# Fitting a minibinder to a bacterial Dabb family protein

The starting design is a 94-residue helical minibinder that rests its second and third helices against a bacterial Dabb family protein.

Target sequence: MIRHIVMWKLKDFPKAEIKALNADRLKVELYALKKEIVQIKALNVGFNINTENEYDVMLEVIFDNFDDLMIYQKHPAHLRVVEFLKTIRDLKAAIDFEI

Starting design: EEEEEEEEDESEEERAEKKALAAKALQVFEKALERAEENGIDEEKMDEADDALIDFARLLRQLGFSLSQKREFYAALGPLQEKYIRLYEEFKKQ

Structure prediction before any mutation:
Amino acid sequence: MIRHIVMWKLKDFPKAEIKALNADRLKVELYALKKEIVQIKALNVGFNINTENEYDVMLEVIFDNFDDLMIYQKHPAHLRVVEFLKTIRDLKAAIDFEI
Amino acid sequence: EEEEEEEEDESEEERAEKKALAAKALQVFEKALERAEENGIDEEKMDEADDALIDFARLLRQLGFSLSQKREFYAALGPLQEKYIRLYEEFKKQ
Repeated sequence: MIRHIVMWKLKDFPKAEIKALNADRLKVELYALKKEIVQIKALNVGFNINTENEYDVMLEVIFDNFDDLMIYQKHPAHLRVVEFLKTIRDLKAAIDFEI
Repeated sequence: EEEEEEEEDESEEERAEKKALAAKALQVFEKALERAEENGIDEEKMDEADDALIDFARLLRQLGFSLSQKREFYAALGPLQEKYIRLYEEFKKQ
């Protein structure tokens, strides 16, 4: 099985509530992917609670194999979320590994 | 972990009232953006838009909407947020 981990730093605005709204909107769209992409075996979203950490949001997705991860990455539903992310993020980091 | 939940025990009237409050807040944000477009963007118009967006965000957080309800509101918010970002970028050039 493959574990896919992504983290994002979201754009800051003068009012912190705007970033929090963007984080919640991202979470809602990410959880919607579970119903749209059959290759997703598990999906979890986490919000950073330690103000010393730079990243704001974490996504964990579990796939059966690397081919299914590749299908996910090309899926129209995922690409739609990627376009949304481009409007609200500053940084992205990712790691994929076998479990 | 966040589950998909519906407020099974709240009345139809309570659900309708909550939706109306959130929809009204979104309309206030839309009107703030329209004023900024029509009359020129400045600090006062950006503050007005920010306050309206924050009021909407607080209602979504406080009123206990399900994920599917939030997604509906976020679909309506999307075009407004694109306009907001464009106006904010214009403001920063001043």

Binder helix 2 covers the target's K15, E17, I18 and L21. Helix 3 runs from the target's V28 and its acidic neighbors to the loop holding F13 and P14. Every complex described here is a computer model, and every binding outcome is a prediction drawn from one. Each candidate carries swaps in the binder and is compared with the incumbent, the best design so far.

## The binder's opening loop and contact helices

The first candidate carries E2W, replacing a loop glutamate that has no steady hold on the target. The swap is predicted to be harmless but no help, so the starting design stays. The tryptophan makes no lasting contact either.

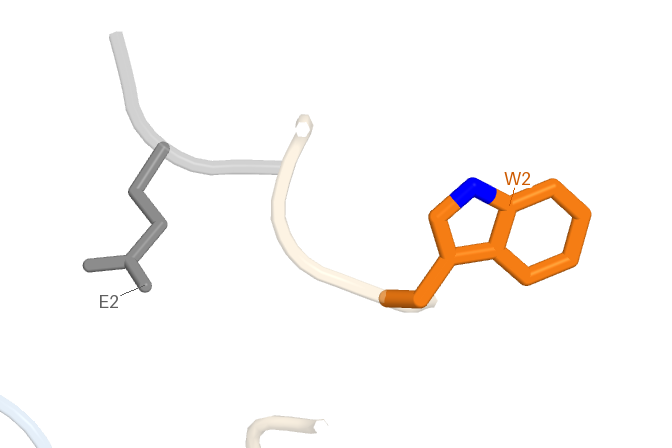
E2W, with the old binder laid onto the new pose and no target residue near enough to draw; close-ups show old side chains in gray, new ones in orange and target residues in blue. In every panel, a dashed line is a polar contact in that particular model; some don't hold up in repeat predictions, and the text doesn't count them.

Next come Y74K and Y84I. Y74 lies against the target's L21, D24, R25 and V28 and hydrogen-bonds to D24, while Y84 touches the target's F13. The candidate is expected to be a much weaker binder. The model cannot place it with confidence, perhaps because two broad rings are lost at once.

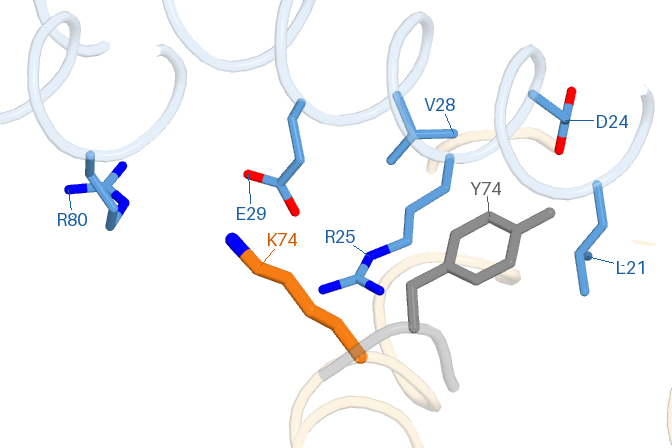
Y74K laid onto the earlier design's pose, near target residues L21, D24, R25 and V28.

I54V trims an isoleucine that rests on the target's K15 and E17. The modelled interaction gets stronger, and this becomes the incumbent. Valine keeps both contacts. Elsewhere, binder L77 reaches the target's L21 and binder I85 its F13, though binder D51 loses a salt bridge to K15. The smaller side chain may let the helices settle better.

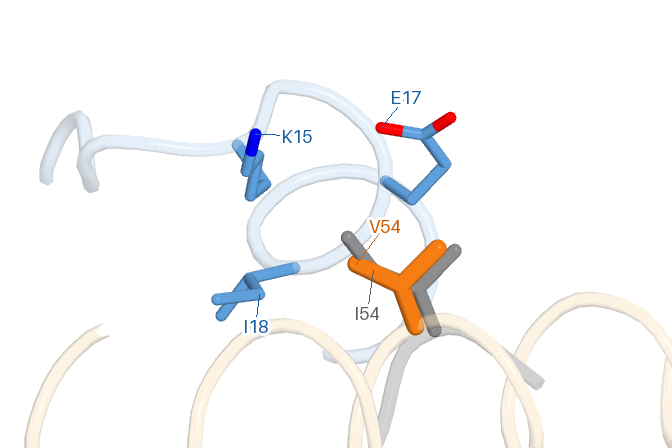
I54V beside target residues K15, E17 and I18.

A57R and L77Q replace two nonpolar residues that both touch the target's L21. Together they are predicted to be very harmful. The arginine lies against the target's A20 and L21, while the glutamine only grazes R25. Surrounding a leucine with polar groups probably costs more than new salt bridges to the target's K15 repay.

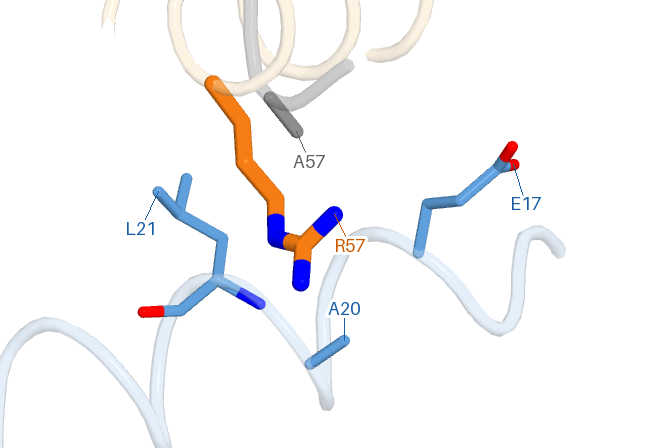
A57R with target residues E17, A20 and L21.

D50W changes an aspartate lying against the target's K15, and Y74Q replaces the tyrosine spanning its L21 to V28. The modelled interaction gets much weaker. Again no reliable pose emerges. Both candidates with this problem lack Y74, which casts suspicion on its loss without isolating it.

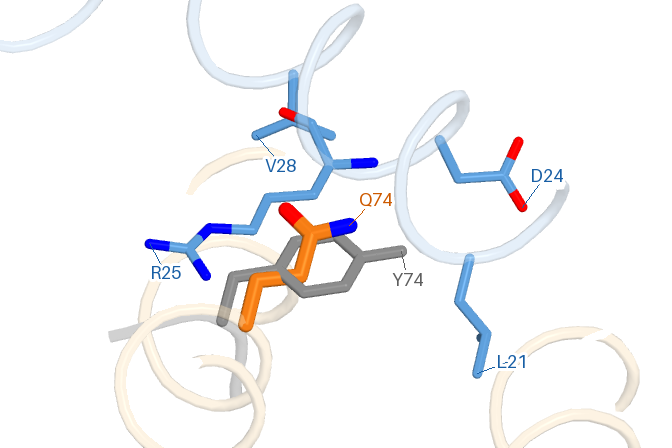
Y74Q with target residues L21, D24, R25 and V28.

## Around the target's F84 and L21

A36V alters a helix 1 residue with no steady target contact, and Q81H replaces a glutamine hydrogen-bonded to the target's N22 and R25. This candidate is expected to be a stronger binder and takes over as incumbent, carrying both swaps forward. The histidine leans on the target's F84 and hydrogen-bonds to T87, while binder D47 and D51 form salt bridges with K15. A ring able to both pack and hydrogen-bond is a plausible explanation, although V36, still out of contact, could contribute indirectly.

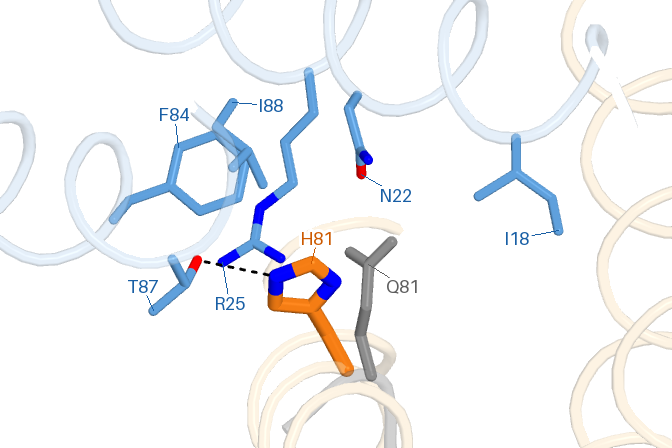
Q81H among target residues N22, R25, F84 and T87.

L53N puts a polar amide where leucine touches the target's I18 and L21. The modelled interaction is essentially unchanged, and the incumbent stays. Asparagine keeps only I18, but binder L77 moves onto L21, which may make up the difference.

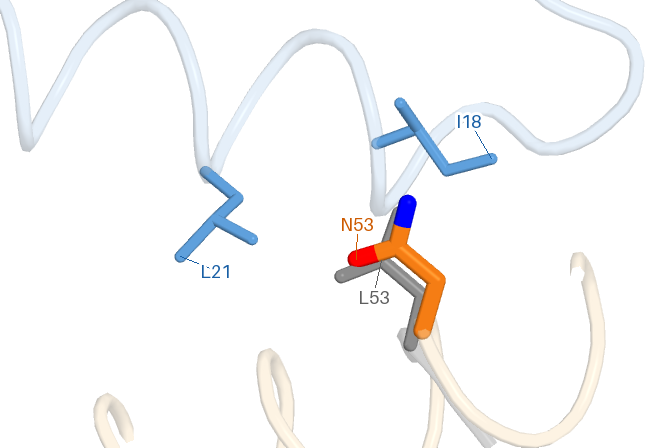
L53N next to target residues I18 and L21.

V54I enlarges the valine on the target's K15 and E17, and R58L removes an arginine salt-bridged to E17. The pair is predicted to be very harmful. Isoleucine adds a contact with the target's I18, but leucine finds no steady partner, and binder H81 leaves the target's F84 and T87 for N22. Extra bulk and the loss of a positive charge beside E17 may both matter.

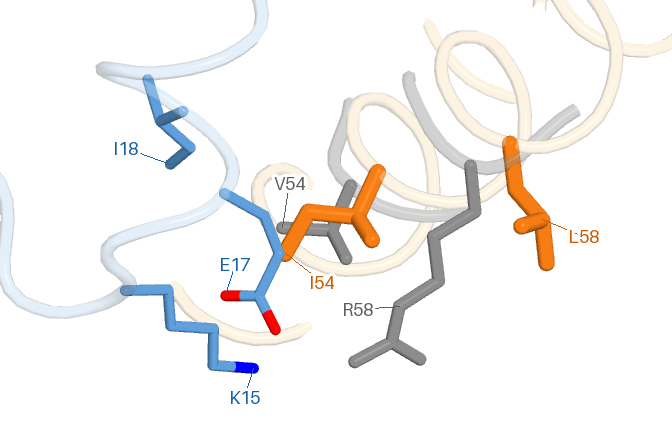
V54I and R58L with target residues K15, E17 and I18.

F56T shrinks a phenylalanine that touches the target's L21, while Y88W enlarges the ring on its F13 and P14. A weaker binder is expected. Tryptophan keeps the loop contacts, threonine loses L21, and binder H81 again slips off the target's F84 and T87. Less cover for L21 is one possible cause.

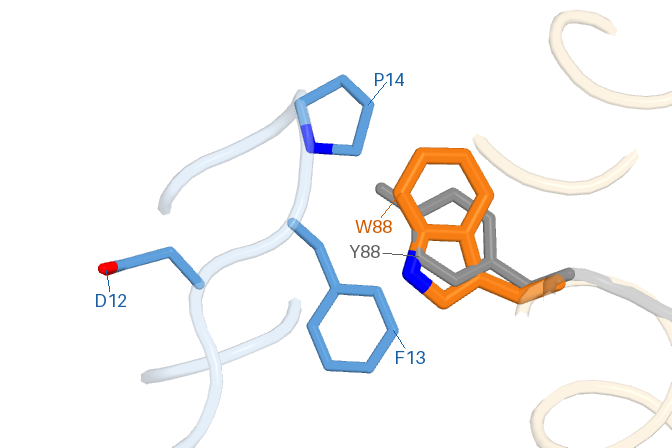
Y88W against target residues D12, F13 and P14.

## The target's F13 loop and neighboring helix

Y84G strips away a binder side chain that now touches the target's F13 and I18. The modelled interaction gets far weaker. Glycine has no steady contact, binder I85 loses F13, and H81 loses both its partners. The tyrosine probably braces this end of the interface, and flexible glycine may also loosen the helix.

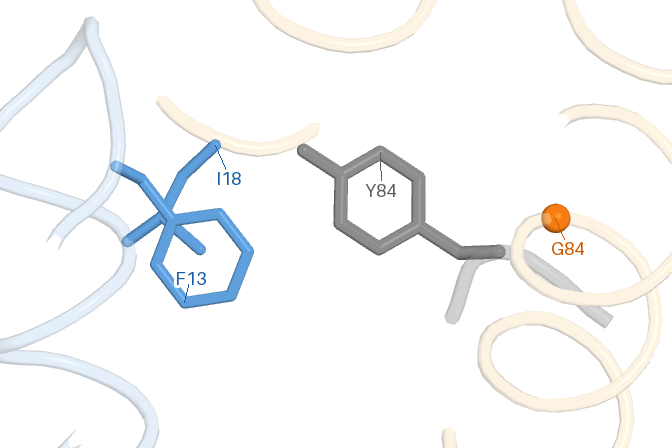
Y84G with target residues F13 and I18.

V54I now appears alone, at the valine resting on the target's K15 and E17. It is predicted to be harmful. Isoleucine touches the same residues, yet binder H81 comes away from the target's F84 and T87, suggesting that a little extra bulk shifts the whole binder. The setback is smaller than with R58L included, so that swap probably had its own cost.

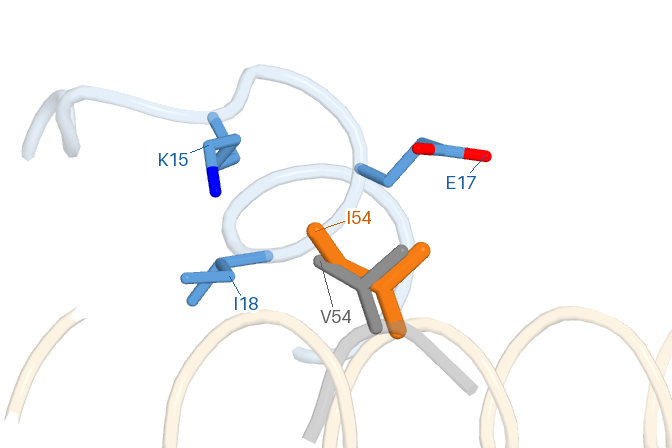
V54I alone, near target residues K15, E17 and I18.

L53N returns, replacing the leucine on the target's I18 and L21, together with Y84F, which takes the hydroxyl off the ring on F13 and I18. This candidate is expected to bind much more weakly. Asparagine again keeps only I18, and the new phenylalanine has no steady contact. Since L53N alone is predicted to be harmless, suspicion falls on Y84F or the combination. The contacts do not explain why the hydroxyl would matter.

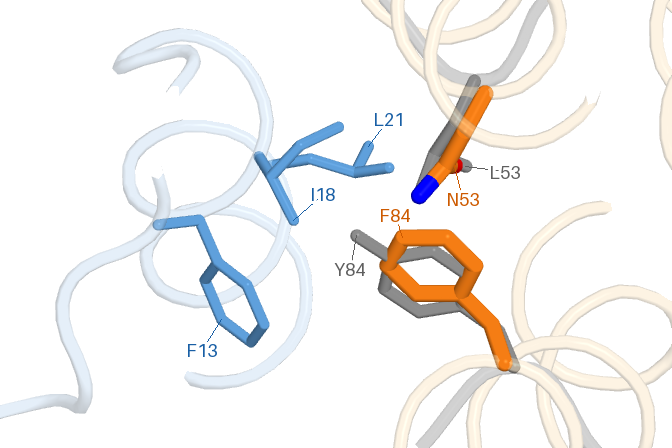
L53N and Y84F with target residues F13, I18 and L21.

Y74L and Y84H replace the tyrosine spanning the target's L21, D24, R25 and V28 and the one on its F13 and I18. The modelled interaction weakens. Leucine retains R25 and V28, histidine retains F13, and binder K70 loses its salt bridge to the target's D24. Each smaller side chain seems to do only part of a tyrosine's job.

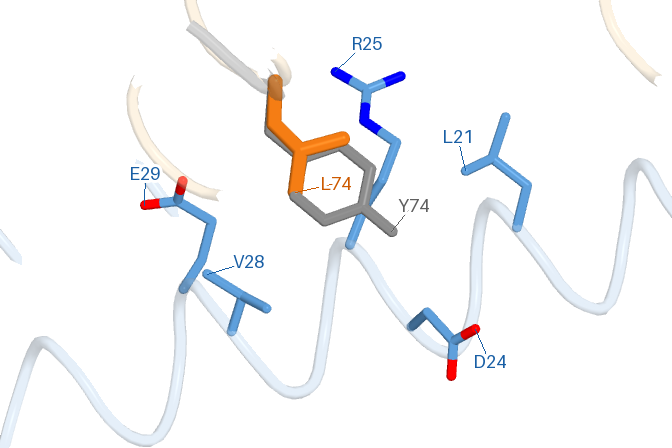
Y74L with target residues L21, D24, R25 and V28.

R61E reverses a charge that has no steady target partner, and Y88H shrinks the ring on the target's F13 and P14. The combination is predicted to be harmful. Histidine keeps both contacts and glutamate makes none, but binder H81 loses the target's F84 and T87. These contacts do not reveal which swap is responsible.

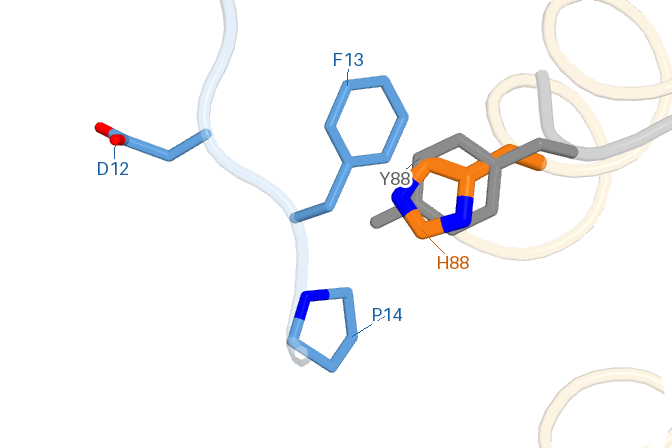
Y88H beside target residues D12, F13 and P14.

L53Y enlarges the leucine on the target's I18 and L21, while Y74A cuts back the tyrosine that packs from L21 to V28 and bonds to D24. The result is expected to be a far weaker binder. The new tyrosine keeps the leucine's contacts, whereas alanine merely brushes the target's E29. The missing ring at 74 is the likelier cause, though that position is never changed alone.

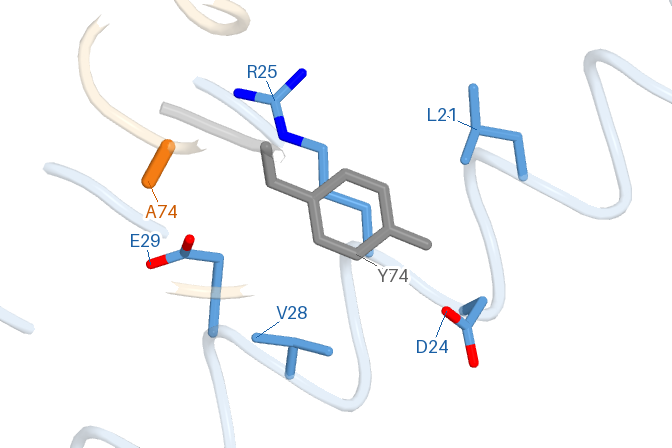
Y74A with target residues L21, D24, R25, V28 and E29.

## The charged edges of the interface

E44K flips a charge with no steady target contact. R71Y accompanies it, replacing an arginine that lies on the target's V28 and A32 and forms salt bridges with E29 and E36. The pair is predicted to be helpful, and both swaps enter the new incumbent. Tyrosine keeps V28 and A32 without the salt bridges, and binder I85 gains the target's T87. A ring may suit this nonpolar patch better, since exposed salt bridges often contribute little. K44 has no steady partner, but a longer-range charge effect remains possible.

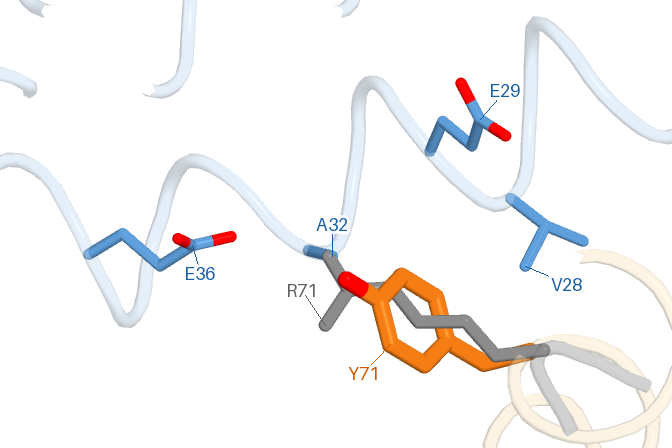
R71Y over target residues V28, E29, A32 and E36.

R15L changes a helix 1 residue without steady target contact, and R58K shortens the arginine paired with the target's E17. The modelled interaction holds about level, leaving the incumbent in place. Leucine stays out of contact, and lysine lies against E17 without a salt bridge. A nearby positive charge may be enough here.

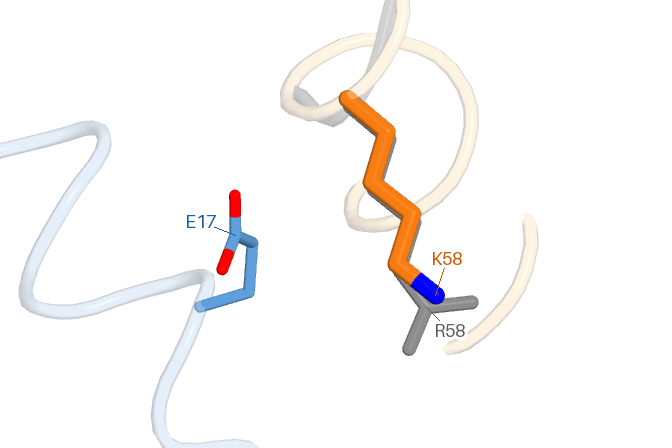
R58K next to target residue E17.

E34R alters another helix 1 residue with no steady contact, and K70R replaces a lysine that pairs with the target's D24 and touches V28. This candidate is expected to be a weaker binder. R34 stays out of contact, while R70 keeps the lysine's partners but comes close to the target's K27. Binder H81 also loses its bond to the target's T87. Repulsion from K27 may contribute, though neither swap is tested alone.

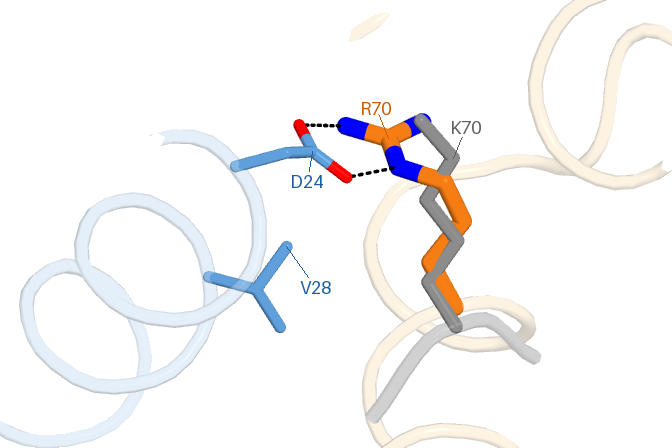
K70R with target residues D24 and V28.

## The interface as a whole

The best design carries A36V, E44K, I54V, R71Y and Q81H, and is expected to be a much stronger binder than the starting design, with a confidently modelled interface.

Final design: EEEEEEEEDESEEERAEKKALAAKALQVFEKALERVEENGIDEKKMDEADDALVDFARLLRQLGFSLSQKYEFYAALGPLHEKYIRLYEEFKKQ

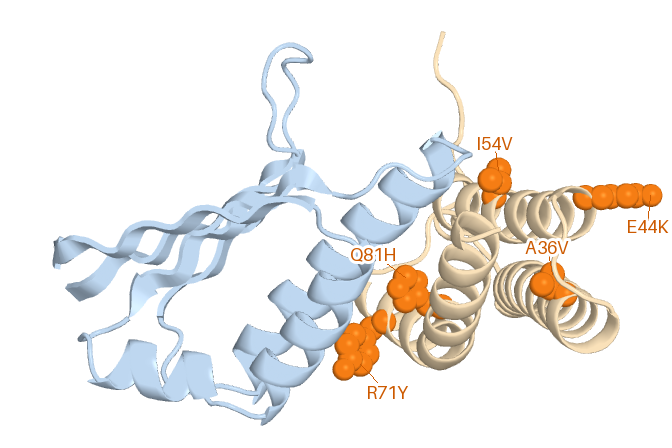
The final complex, with the target in pale blue, the binder in pale orange and the side chains that differ from the start as orange spheres.

The predictions favor aromatic side chains along binder helix 3. Y74 covers the target's L21 to V28 and bonds to D24, Y71 covers V28 and A32, and Y84 and Y88 meet the F13 loop. Binder H81 bridges the target's F84 and T87, an arrangement often lost in candidates predicted to be weaker.

On helix 2, the predictions favor valine over isoleucine at 54 and nonpolar F56 and A57 against the target's L21, while 53 tolerates asparagine. Complementary charges line the edges: binder D47 and D51 by the target's K15, arginine or lysine at 58 by E17, and K70 by D24. The models argue against replacing the tyrosines at 74 and 84, adding bulk at 54, making 57 and 77 polar together, and probably against bringing an arginine near the target's K27.